# Mutating a nanobody against a TtsA-like glycoside hydrolase

The target was a bacterial TtsA-like glycoside hydrolase family 108 domain-containing protein.

Target sequence: MADFSQFLPIVLRNEGGWVDNPHDPGGATNKGITFYTFKKYAHLLNMAPTLANLKKMTDEQAGRIYKVEYWDPIFGDEIQYQNLANIFCDFHVNAGYHAIELFVKILNTLGNNYHPSRLTRRIMSSLNDHDSTEVYMEYKSGRISYYRELAQEHPVLRVFLKGWIARVNSFPDVVVPGRTTPACETGN

Starting nanobody, numbered sequentially along the chain: QLQLQESGPGLVKPSETLSLTCTVSGGSINSRDYAWGWIRQPPGKGLEWIGHIYDDGDTDYNPSLENRVTISVDTSKNQFSLKLSSVTAADTAVYYCARGVKHLAGRWVVDVRGQGTLVTVSS

Backbone model:
């Protein structure tokens, strides 16, 4: 079963510290948590929902928000393969509901017929009927395609594409049993 | 092609409420991929974020303005609006409506902006 404590360092490493750029639509962030999201969960931390408290937020406090907002809704504790849980939750943090749509799309490609925007415990238990390394590698590929399409659709976002692809590539490539590994990642 | 157009009075008296509307054409305001917001540029100064409204109706305002700002959406007219109460001369600026598209860590960057409308606060 996947362990949230193995995920948290990954997301904190990928997210920056304190940022308060007046040109950014979300306003201030700390540890990848926007002020908007912090206000929703400040009571969970026994904190007033203020910018000063967002700036003071510790890694442990951020972790409690990440677990409730991003990990639990994807049933992260019930995913057996840690690499899949990590890459899925990381995408959920980054792209919201698109992370769920990609996951369900992959399961449907493998022989299911689920609604694309719904994730249930029943759908997650069906993951055990599939090779987790295959699902993981398809998920990794699908994230790359998502970012490339996003940058193509919105030219203002092209400056972020390198960073997005690097983030996905920080998740390890694995061999899928019974299949030839796709062309070497360094040769693409 | 998505277009944003500001409308509203160009002159507002001190202590009154500045009220602007943004009309969205060539796309729907009702999308989970975007937030809709207002920015302003006082004469000779940089851009200042005012606030955004998200697809679920929640708002996020610049803390320096939050006590005076209301942003709302009218999905039937494909419009969103700004109300800024108790204005002073310091609120004289070019006001832009904007669409924000999501980027890394759930932040937004402006990808479409209106042409801007000058609002002068003067007796």
């Amino acid at each position: 079963m996947a362990d949230f404590s193995q995920f948290l360092p990954i997301v904190l490493r990928n997210e920056g510290g304190w940022v308060d750029n007046p040109h950014d639509p979300g306003g201030a962030t700390n540890k990848g948590i926007t002020f908007y999201t912090f206000k929703k969960y400040a009571h969970l931390l026994n904190m007033a929902p203020t910018l000063a408290n967002l700036k003071k937020m510790t890694d442990e406090q951020a972790g409690r928000i990440y677990k409730v907002e991003y990990w639990d809704p994807i049933f992260g504790d019930e995913i057996q393969y840690q690499n899949l849980a990590n890459i899925f939750c990381d995408f959920h943090v980054n792209a919201g509901y698109h992370a769920i749509e990609l996951f369900v799309k992959i399961l449907n490609t493998l022989g299911n017929n689920y609604h694309p925007s719904r994730l249930t415990r029943r759908i997650m238990s069906s993951l055990n009927d599939h090779d987790s390394t295959e699902v993981y590698m398809e998920y990794k590929s699908g994230r790359i395609s998502y970012y490339r399409e996003l940058a193509q659709e919105h030219p203002v976002l092209r400056v972020f594409l390198k960073g997005w692809i690097a983030r996905v590539n920080s998740f390890p490539d694995v061999v899928v049993p019974g299949r030839t590994t796709p062309a070497c990642e360094t040769g693409n | 092609q998505l277009q944003l157009q500001e409308s509203g009075p160009g002159l507002v008296k001190p202590s009154e409420t500045l009220s602007l509307t943004c009309t969205v054409s060539g796309g729907s305001i009702n999308s989970r991929d975007y937030a809709w917001g207002w920015i302003r540029q006082p004469p000779g100064k940089g851009l200042e974020w005012i606030g955004h409204i998200y697809d679920d109706g929640d708002t996020d305002y610049n803390p320096s303005l939050e006590n005076r700002v209301t942003i709302s959406v009218d999905t039937s007219k494909n419009q969103f609006s700004l109300k800024l109460s108790s204005v002073t001369a310091a609120d004289t600026a070019v006001y832009y409506c904007a669409r924000g598209v999501k980027h890394l860590a759930g932040r937004w960057v402006v990808d479409v902006r209106g042409q801007g409308t000058l609002v002068t606060v003067s007796s």

All structures and binding effects described here were computed, and confirming them would take experiments.

## Trial 1: Tyr34Ser

Were the binder to take on Tyr34Ser, the predicted result would be a large loss of binding. Tyr34, in CDR1, had rested against the target's His154 and hydrogen-bonded to it. The variant could not be placed reliably on the target, but serine was probably too short to do either job.

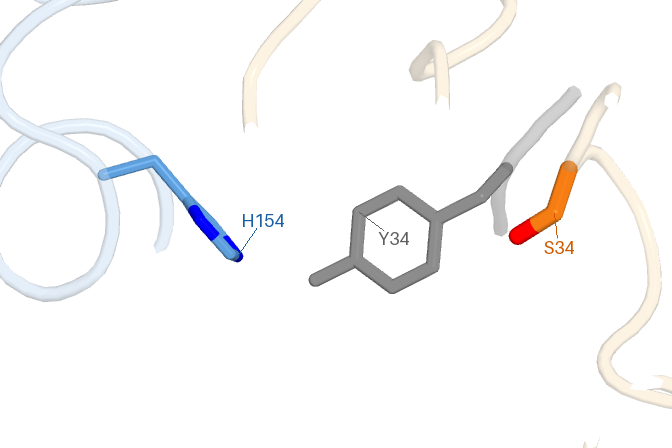
Tyr34Ser beside target His154, with the old side chain in gray, the new one in orange and the target's residues in blue. Dashes in these pictures mark polar contacts in a single prediction; the description keeps to bonds found in a majority of the models.

## Trial 2: Arg32Val + Asp60Thr

Here is what Arg32Val + Asp60Thr did to this binder: it lowered predicted affinity. Arg32 in CDR1 had leaned on target Tyr97, while Asp60 in CDR2 had touched target Tyr36 and formed a salt bridge with Lys39. No dependable pose emerged, and the loss could not be divided between the two mutations.

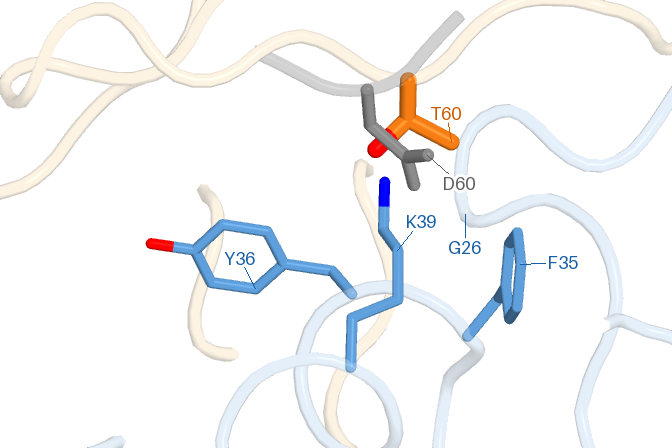
Asp60Thr with target Gly26, Phe35, Tyr36 and Lys39.

## Trial 3: Arg32Asn

With Arg32Asn introduced, the binder's computed affinity for the target fell. Its new contacts were uncertain. Arginine can lay its long side chain and flat, charged tip along an aromatic ring, and the shorter asparagine plausibly could not do the same against target Tyr97.

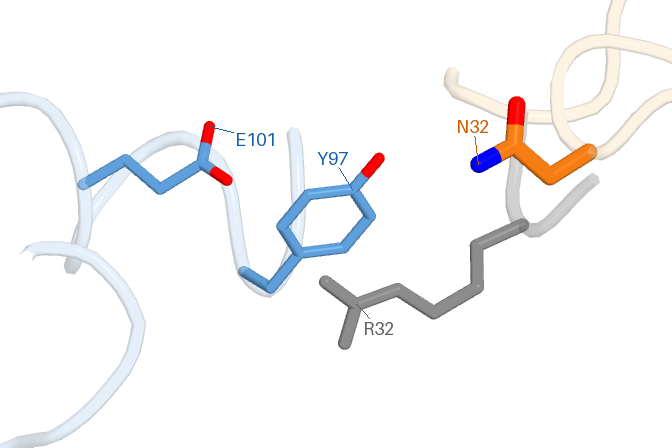
Arg32Asn with target Tyr97 and Glu101.

## Trial 4: Tyr34Asn + Asp58Gly

If Tyr34Asn + Asp58Gly were made, binding would be expected to suffer. The pair removed both the ring that met target His154 and the CDR2 carboxylate that hydrogen-bonded to target Tyr36. Either loss could have mattered, and the model offered no trustworthy arrangement of the new complex.

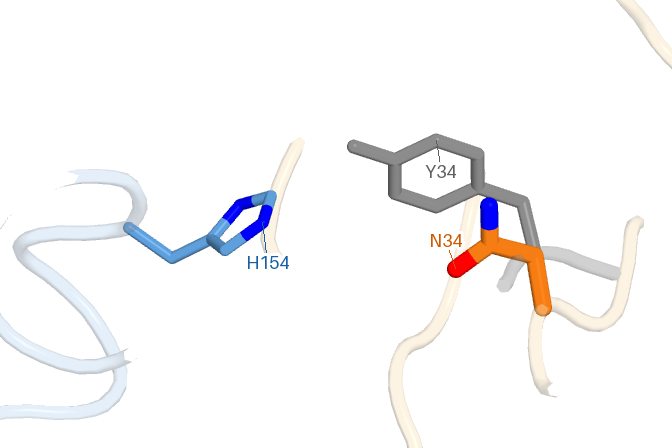
Tyr34Asn beside target His154.

## Trial 5: Asp60Tyr

Giving the binder Asp60Tyr resulted in essentially no change in predicted binding. Tyrosine kept the contact with target Tyr36 but gave up the salt bridge to Lys39. The binder's His52, His103 and Arg107 also lost their packing against target Pro25, Phe160 and Thr29, respectively. The salt bridge thus seemed dispensable, although the contacts did not show what offset these losses. The starting sequence remained the best design so far.

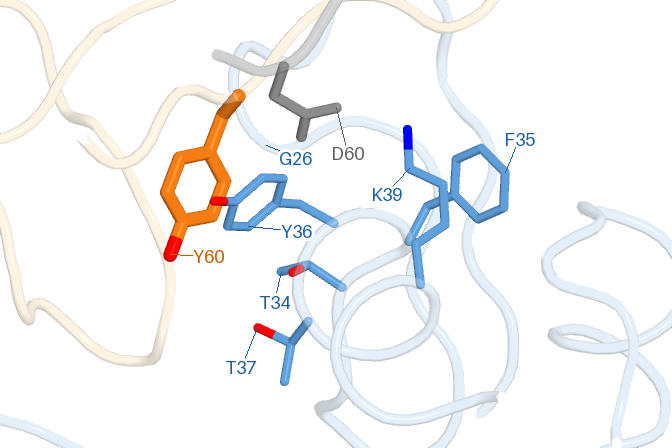
Asp60Tyr with nearby target residues, including Phe35, Tyr36 and Lys39.

## Trial 6: Val101Thr

What Val101Thr did was lower predicted affinity sharply. Val101, in CDR3, had nestled against target His154 and Leu157, and the variant had no clear binding pose. Threonine has nearly the shape of valine but replaces a methyl group with a hydroxyl, so the likely cost was burying a polar group in a greasy spot.

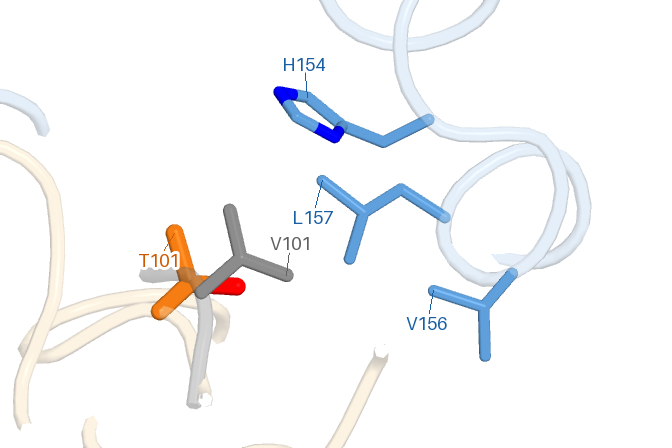
Val101Thr, with the variant laid onto the earlier design's pose, beside target His154, Val156 and Leu157.

## Trial 7: Tyr34Thr + Val110Trp

With Tyr34Thr + Val110Trp introduced, modelled affinity fell steeply. Tyr34 had engaged target His154, whereas Val110 in CDR3 had only grazed target Pro25 and Val156. Losing the tyrosine had been costly before, and the bulky tryptophan may have added crowding, but without a reliable structure both explanations stayed tentative.

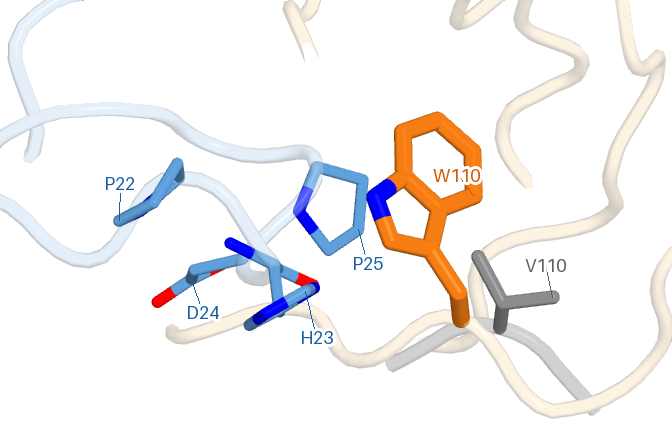
Val110Trp beside target Pro22, His23, Asp24 and Pro25.

## Trial 8: Leu104Asn

If Leu104Asn were made, binding would be expected to improve greatly. Leu104, in CDR3, had made only glancing contact with target Asn94 and Trp164. Asparagine hydrogen-bonded to target Glu15 and Asn94, while the binder's Arg107 stopped packing against target Thr29. Similar in size to leucine, asparagine can both donate and accept hydrogen bonds, which apparently suited this polar site. The variant became the best design so far.

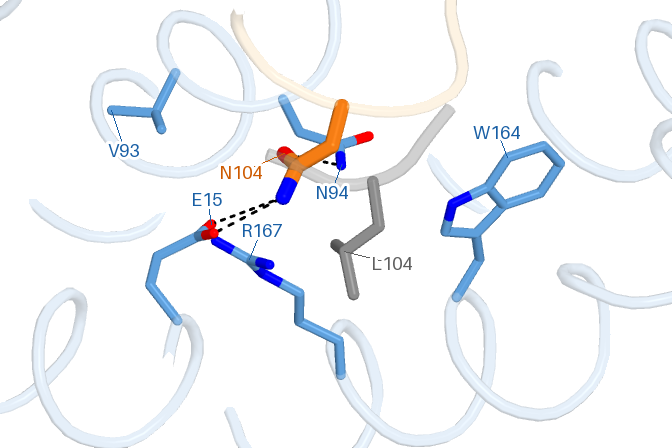
Leu104Asn among target Glu15, Val93, Asn94, Trp164 and Arg167.

## Trial 9: Asp58Met

Were this new design to take on Asp58Met, the computed result would be about the same binding. Aspartate had both touched and hydrogen-bonded to target Tyr36; methionine lay along Tyr36, Lys39 and Lys40. The binder's Asp56 picked up packing and a hydrogen bond with Tyr36, while its Asn104 lost the bond to target Asn94. Gains and losses seemed to cancel, and the mutation was not kept.

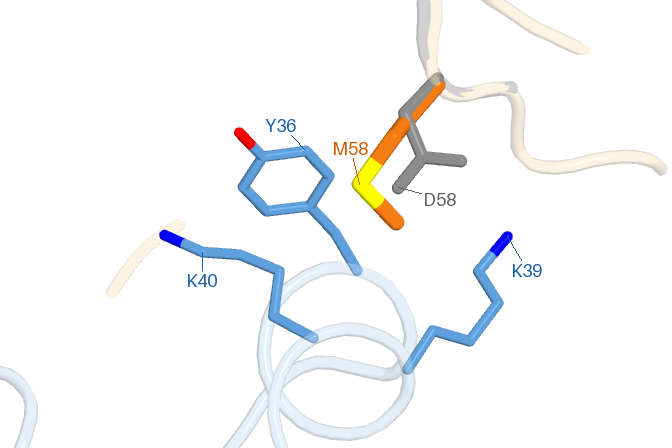
Asp58Met, with the old binder laid onto the new pose, beside target Tyr36, Lys39 and Lys40.

## Trial 10: Val101Ile + Asn104Gly

Here is what Val101Ile + Asn104Gly did: it lowered predicted affinity. Isoleucine preserved valine's contacts with target His154 and Leu157, and the binder's His103 and Val109 gained packing against target Trp164 and Leu157, respectively. Glycine, however, lost the hydrogen bonds to target Glu15 and Asn94. That looked the likelier cause, though neither mutation was tested alone.

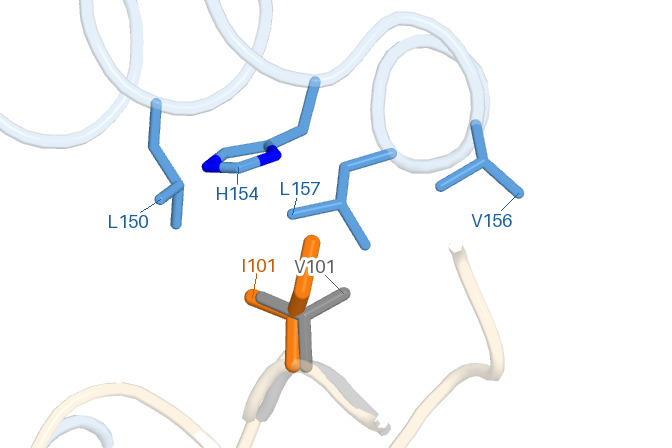
Val101Ile with target Leu150, His154, Val156 and Leu157.

## Trial 11: Arg32Asp

With Arg32Asp introduced, computed affinity dropped. In the best design so far, Arg32 lay against target Tyr97 and formed a salt bridge with target Glu101. Aspartate scarcely reached Tyr97, and a new contact between the binder's Asp33 and target His98 did not make up for it. As with asparagine, a short side chain seemed a poor fit, here perhaps also repelled by Glu101.

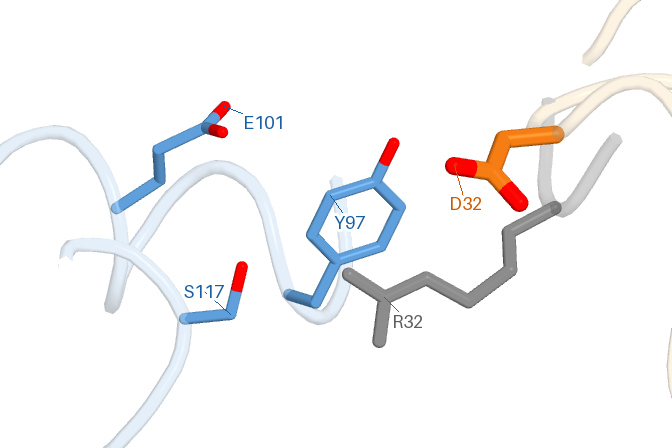
Arg32Asp with target Tyr97, Glu101 and Ser117.

## Trial 12: Lys102Arg

If Lys102Arg were made, binding would be predicted to improve. Lys102, in CDR3, had merely brushed target Asn94, Ala95, Gly96 and Leu157, whereas arginine settled against Ala95. Both side chains are positive, so the gain probably came from the reach and broader tip of arginine. It joined Leu104Asn in the best design so far.

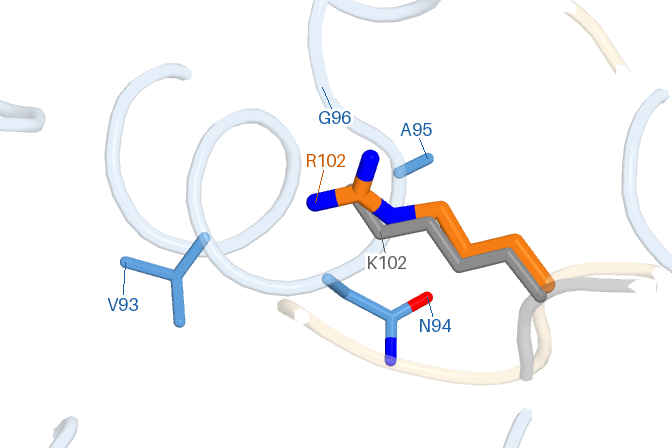
Lys102Arg beside target Val93, Asn94, Ala95 and Gly96.

## Trial 13: His103Tyr

Giving the binder His103Tyr resulted in little or no change in modelled binding. His103, in CDR3, had contacted target Phe160 and made a backbone hydrogen bond to Trp164. Tyrosine packed against both rings and its backbone bonded to target Asn94 instead, while the binder's Val109 lost contact with Phe160. This looked like an even trade, and histidine stayed.

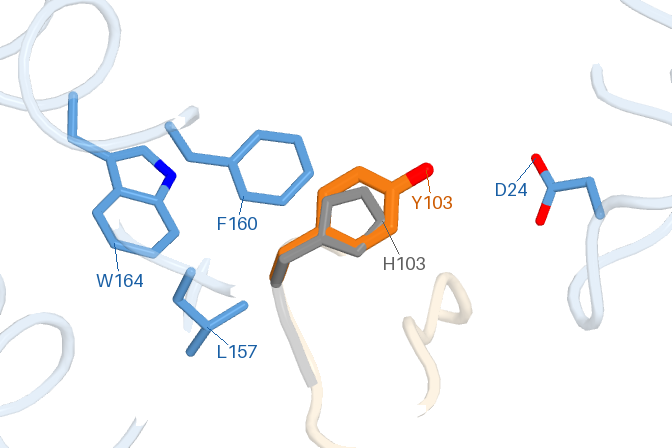
His103Tyr with target Asp24, Leu157, Phe160 and Trp164.

## Trial 14: Val110Met

What Val110Met did to this binder was lower its predicted affinity. Valine had hardly touched target Val156. Methionine reached target Pro25, but the neighbouring binder residue Val109 came away from target Phe160. That contact had also disappeared in trial 13 without a net penalty, so the contacts did not fully explain the loss.

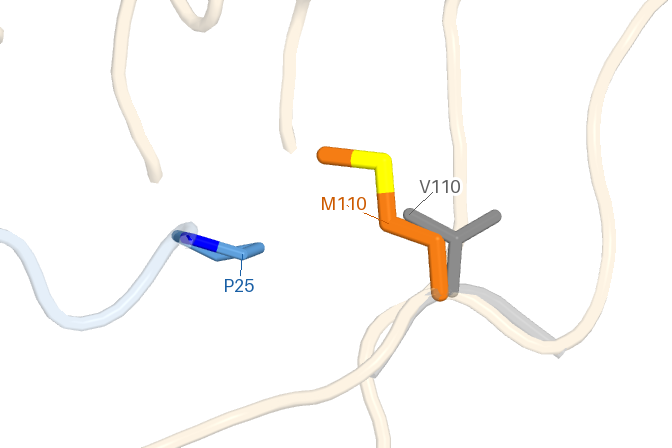
Val110Met beside target Pro25.

## Trial 15: Gly100Leu + His103Tyr

With Gly100Leu + His103Tyr introduced, computed affinity rose. Gly100 in CDR3 had lacked any steady contact, and leucine now rested on target Pro25. Tyr103 kept histidine's packing against target Phe160 and its backbone hydrogen bond to Trp164, adding another to Asn94. Elsewhere, the binder's Leu47 lost a backbone hydrogen bond to target His23, and its Asp111 stopped packing against target Val156.

His103Tyr alone had been neutral in the same design, which pointed to the leucine, acting either by itself or together with the tyrosine. Both mutations were carried forward.

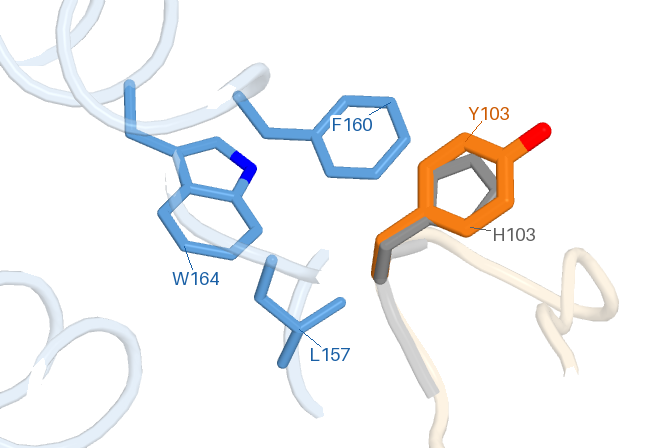
His103Tyr with target Leu157, Phe160 and Trp164.

## Trial 16: Tyr54Pro + Asn104Ser

If Tyr54Pro + Asn104Ser were made, binding would be expected to weaken. Tyr54 in CDR2 had lain against target Tyr36, while proline made no lasting contact. Serine only skimmed target Glu15 and Asn94, where asparagine had formed hydrogen bonds. Backbone bonds from the binder's Tyr103 to target Asn94 and from its Ala105 to target Val93 also vanished. Either mutation could have been responsible.

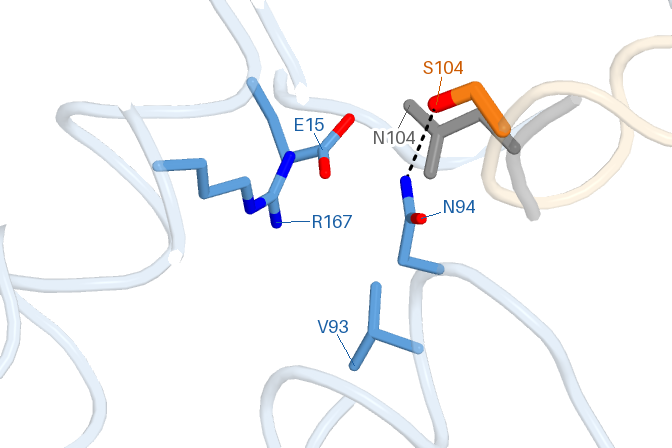
Asn104Ser among target Glu15, Val93, Asn94 and Arg167.

## Trial 17: Tyr34Leu

Were the binder to take on Tyr34Leu, the predicted result would be a severe loss of binding. Leucine barely reached target His154, against which tyrosine had packed, and the binder's Asp58 lost its packing with target Tyr36. New contacts from the binder's Arg32 to target Tyr97 and Glu101, and from its Asp33 to target His98, did not compensate. A hydrophobic side chain was apparently not enough without the length and flat face of tyrosine.

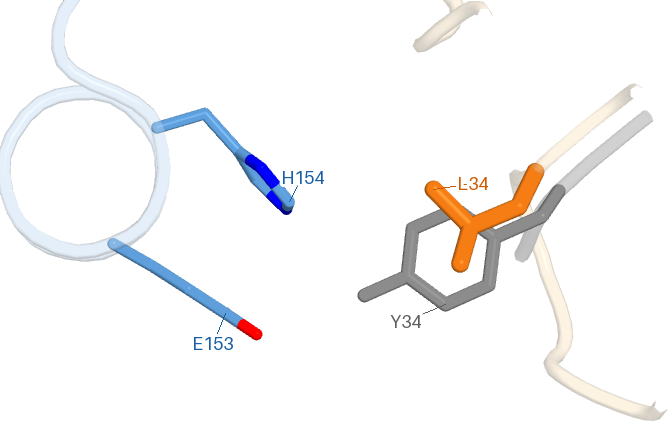
Tyr34Leu beside target Glu153 and His154.

## The resulting design: Gly100Leu + Lys102Arg + His103Tyr + Asn104 from Leu104Asn

The best design overall came from trial 15. It differed from the start only in CDR3, had a confidently modelled interface and was predicted to bind far better.

Final sequence: QLQLQESGPGLVKPSETLSLTCTVSGGSINSRDYAWGWIRQPPGKGLEWIGHIYDDGDTDYNPSLENRVTISVDTSKNQFSLKLSSVTAADTAVYYCARLVRYNAGRWVVDVRGQGTLVTVSS

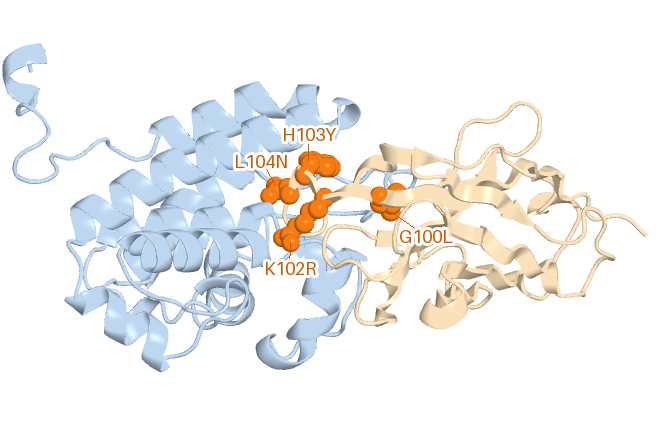
The whole final complex, with the target in pale blue, the binder in pale orange and the side chains that differ from the start as orange spheres.

## What this target wants from a binder

The predictions favored a CDR3 matched to the chemistry of each patch it covered. The largest gain came from Asn104, an amide able to hydrogen-bond to target Glu15 and Asn94. Around it, they favored Arg102 against target Val93 and Ala95, and the pairing of nonpolar Leu100 on target Pro25 with Tyr103 on target Phe160. Before the leucine was added, histidine served about as well at 103.

Near target His154 and Leu157, the predictions strongly favored keeping the binder's aromatic Tyr34 and nonpolar Val101. They also preferred the long Arg32 beside target Tyr97. In CDR2, which faced target Tyr36, positions 58 and 60 were more forgiving and accepted methionine and tyrosine, respectively.

The changes to avoid, by these predictions, were smaller nonaromatic residues at binder position 34, a hydroxyl at 101, short side chains at 32, leucine at 104 and extra bulk at 110. Glycine or serine at 104, proline at 54, glycine at 58 and threonine at 60 also deserved caution, though each was seen only alongside another mutation.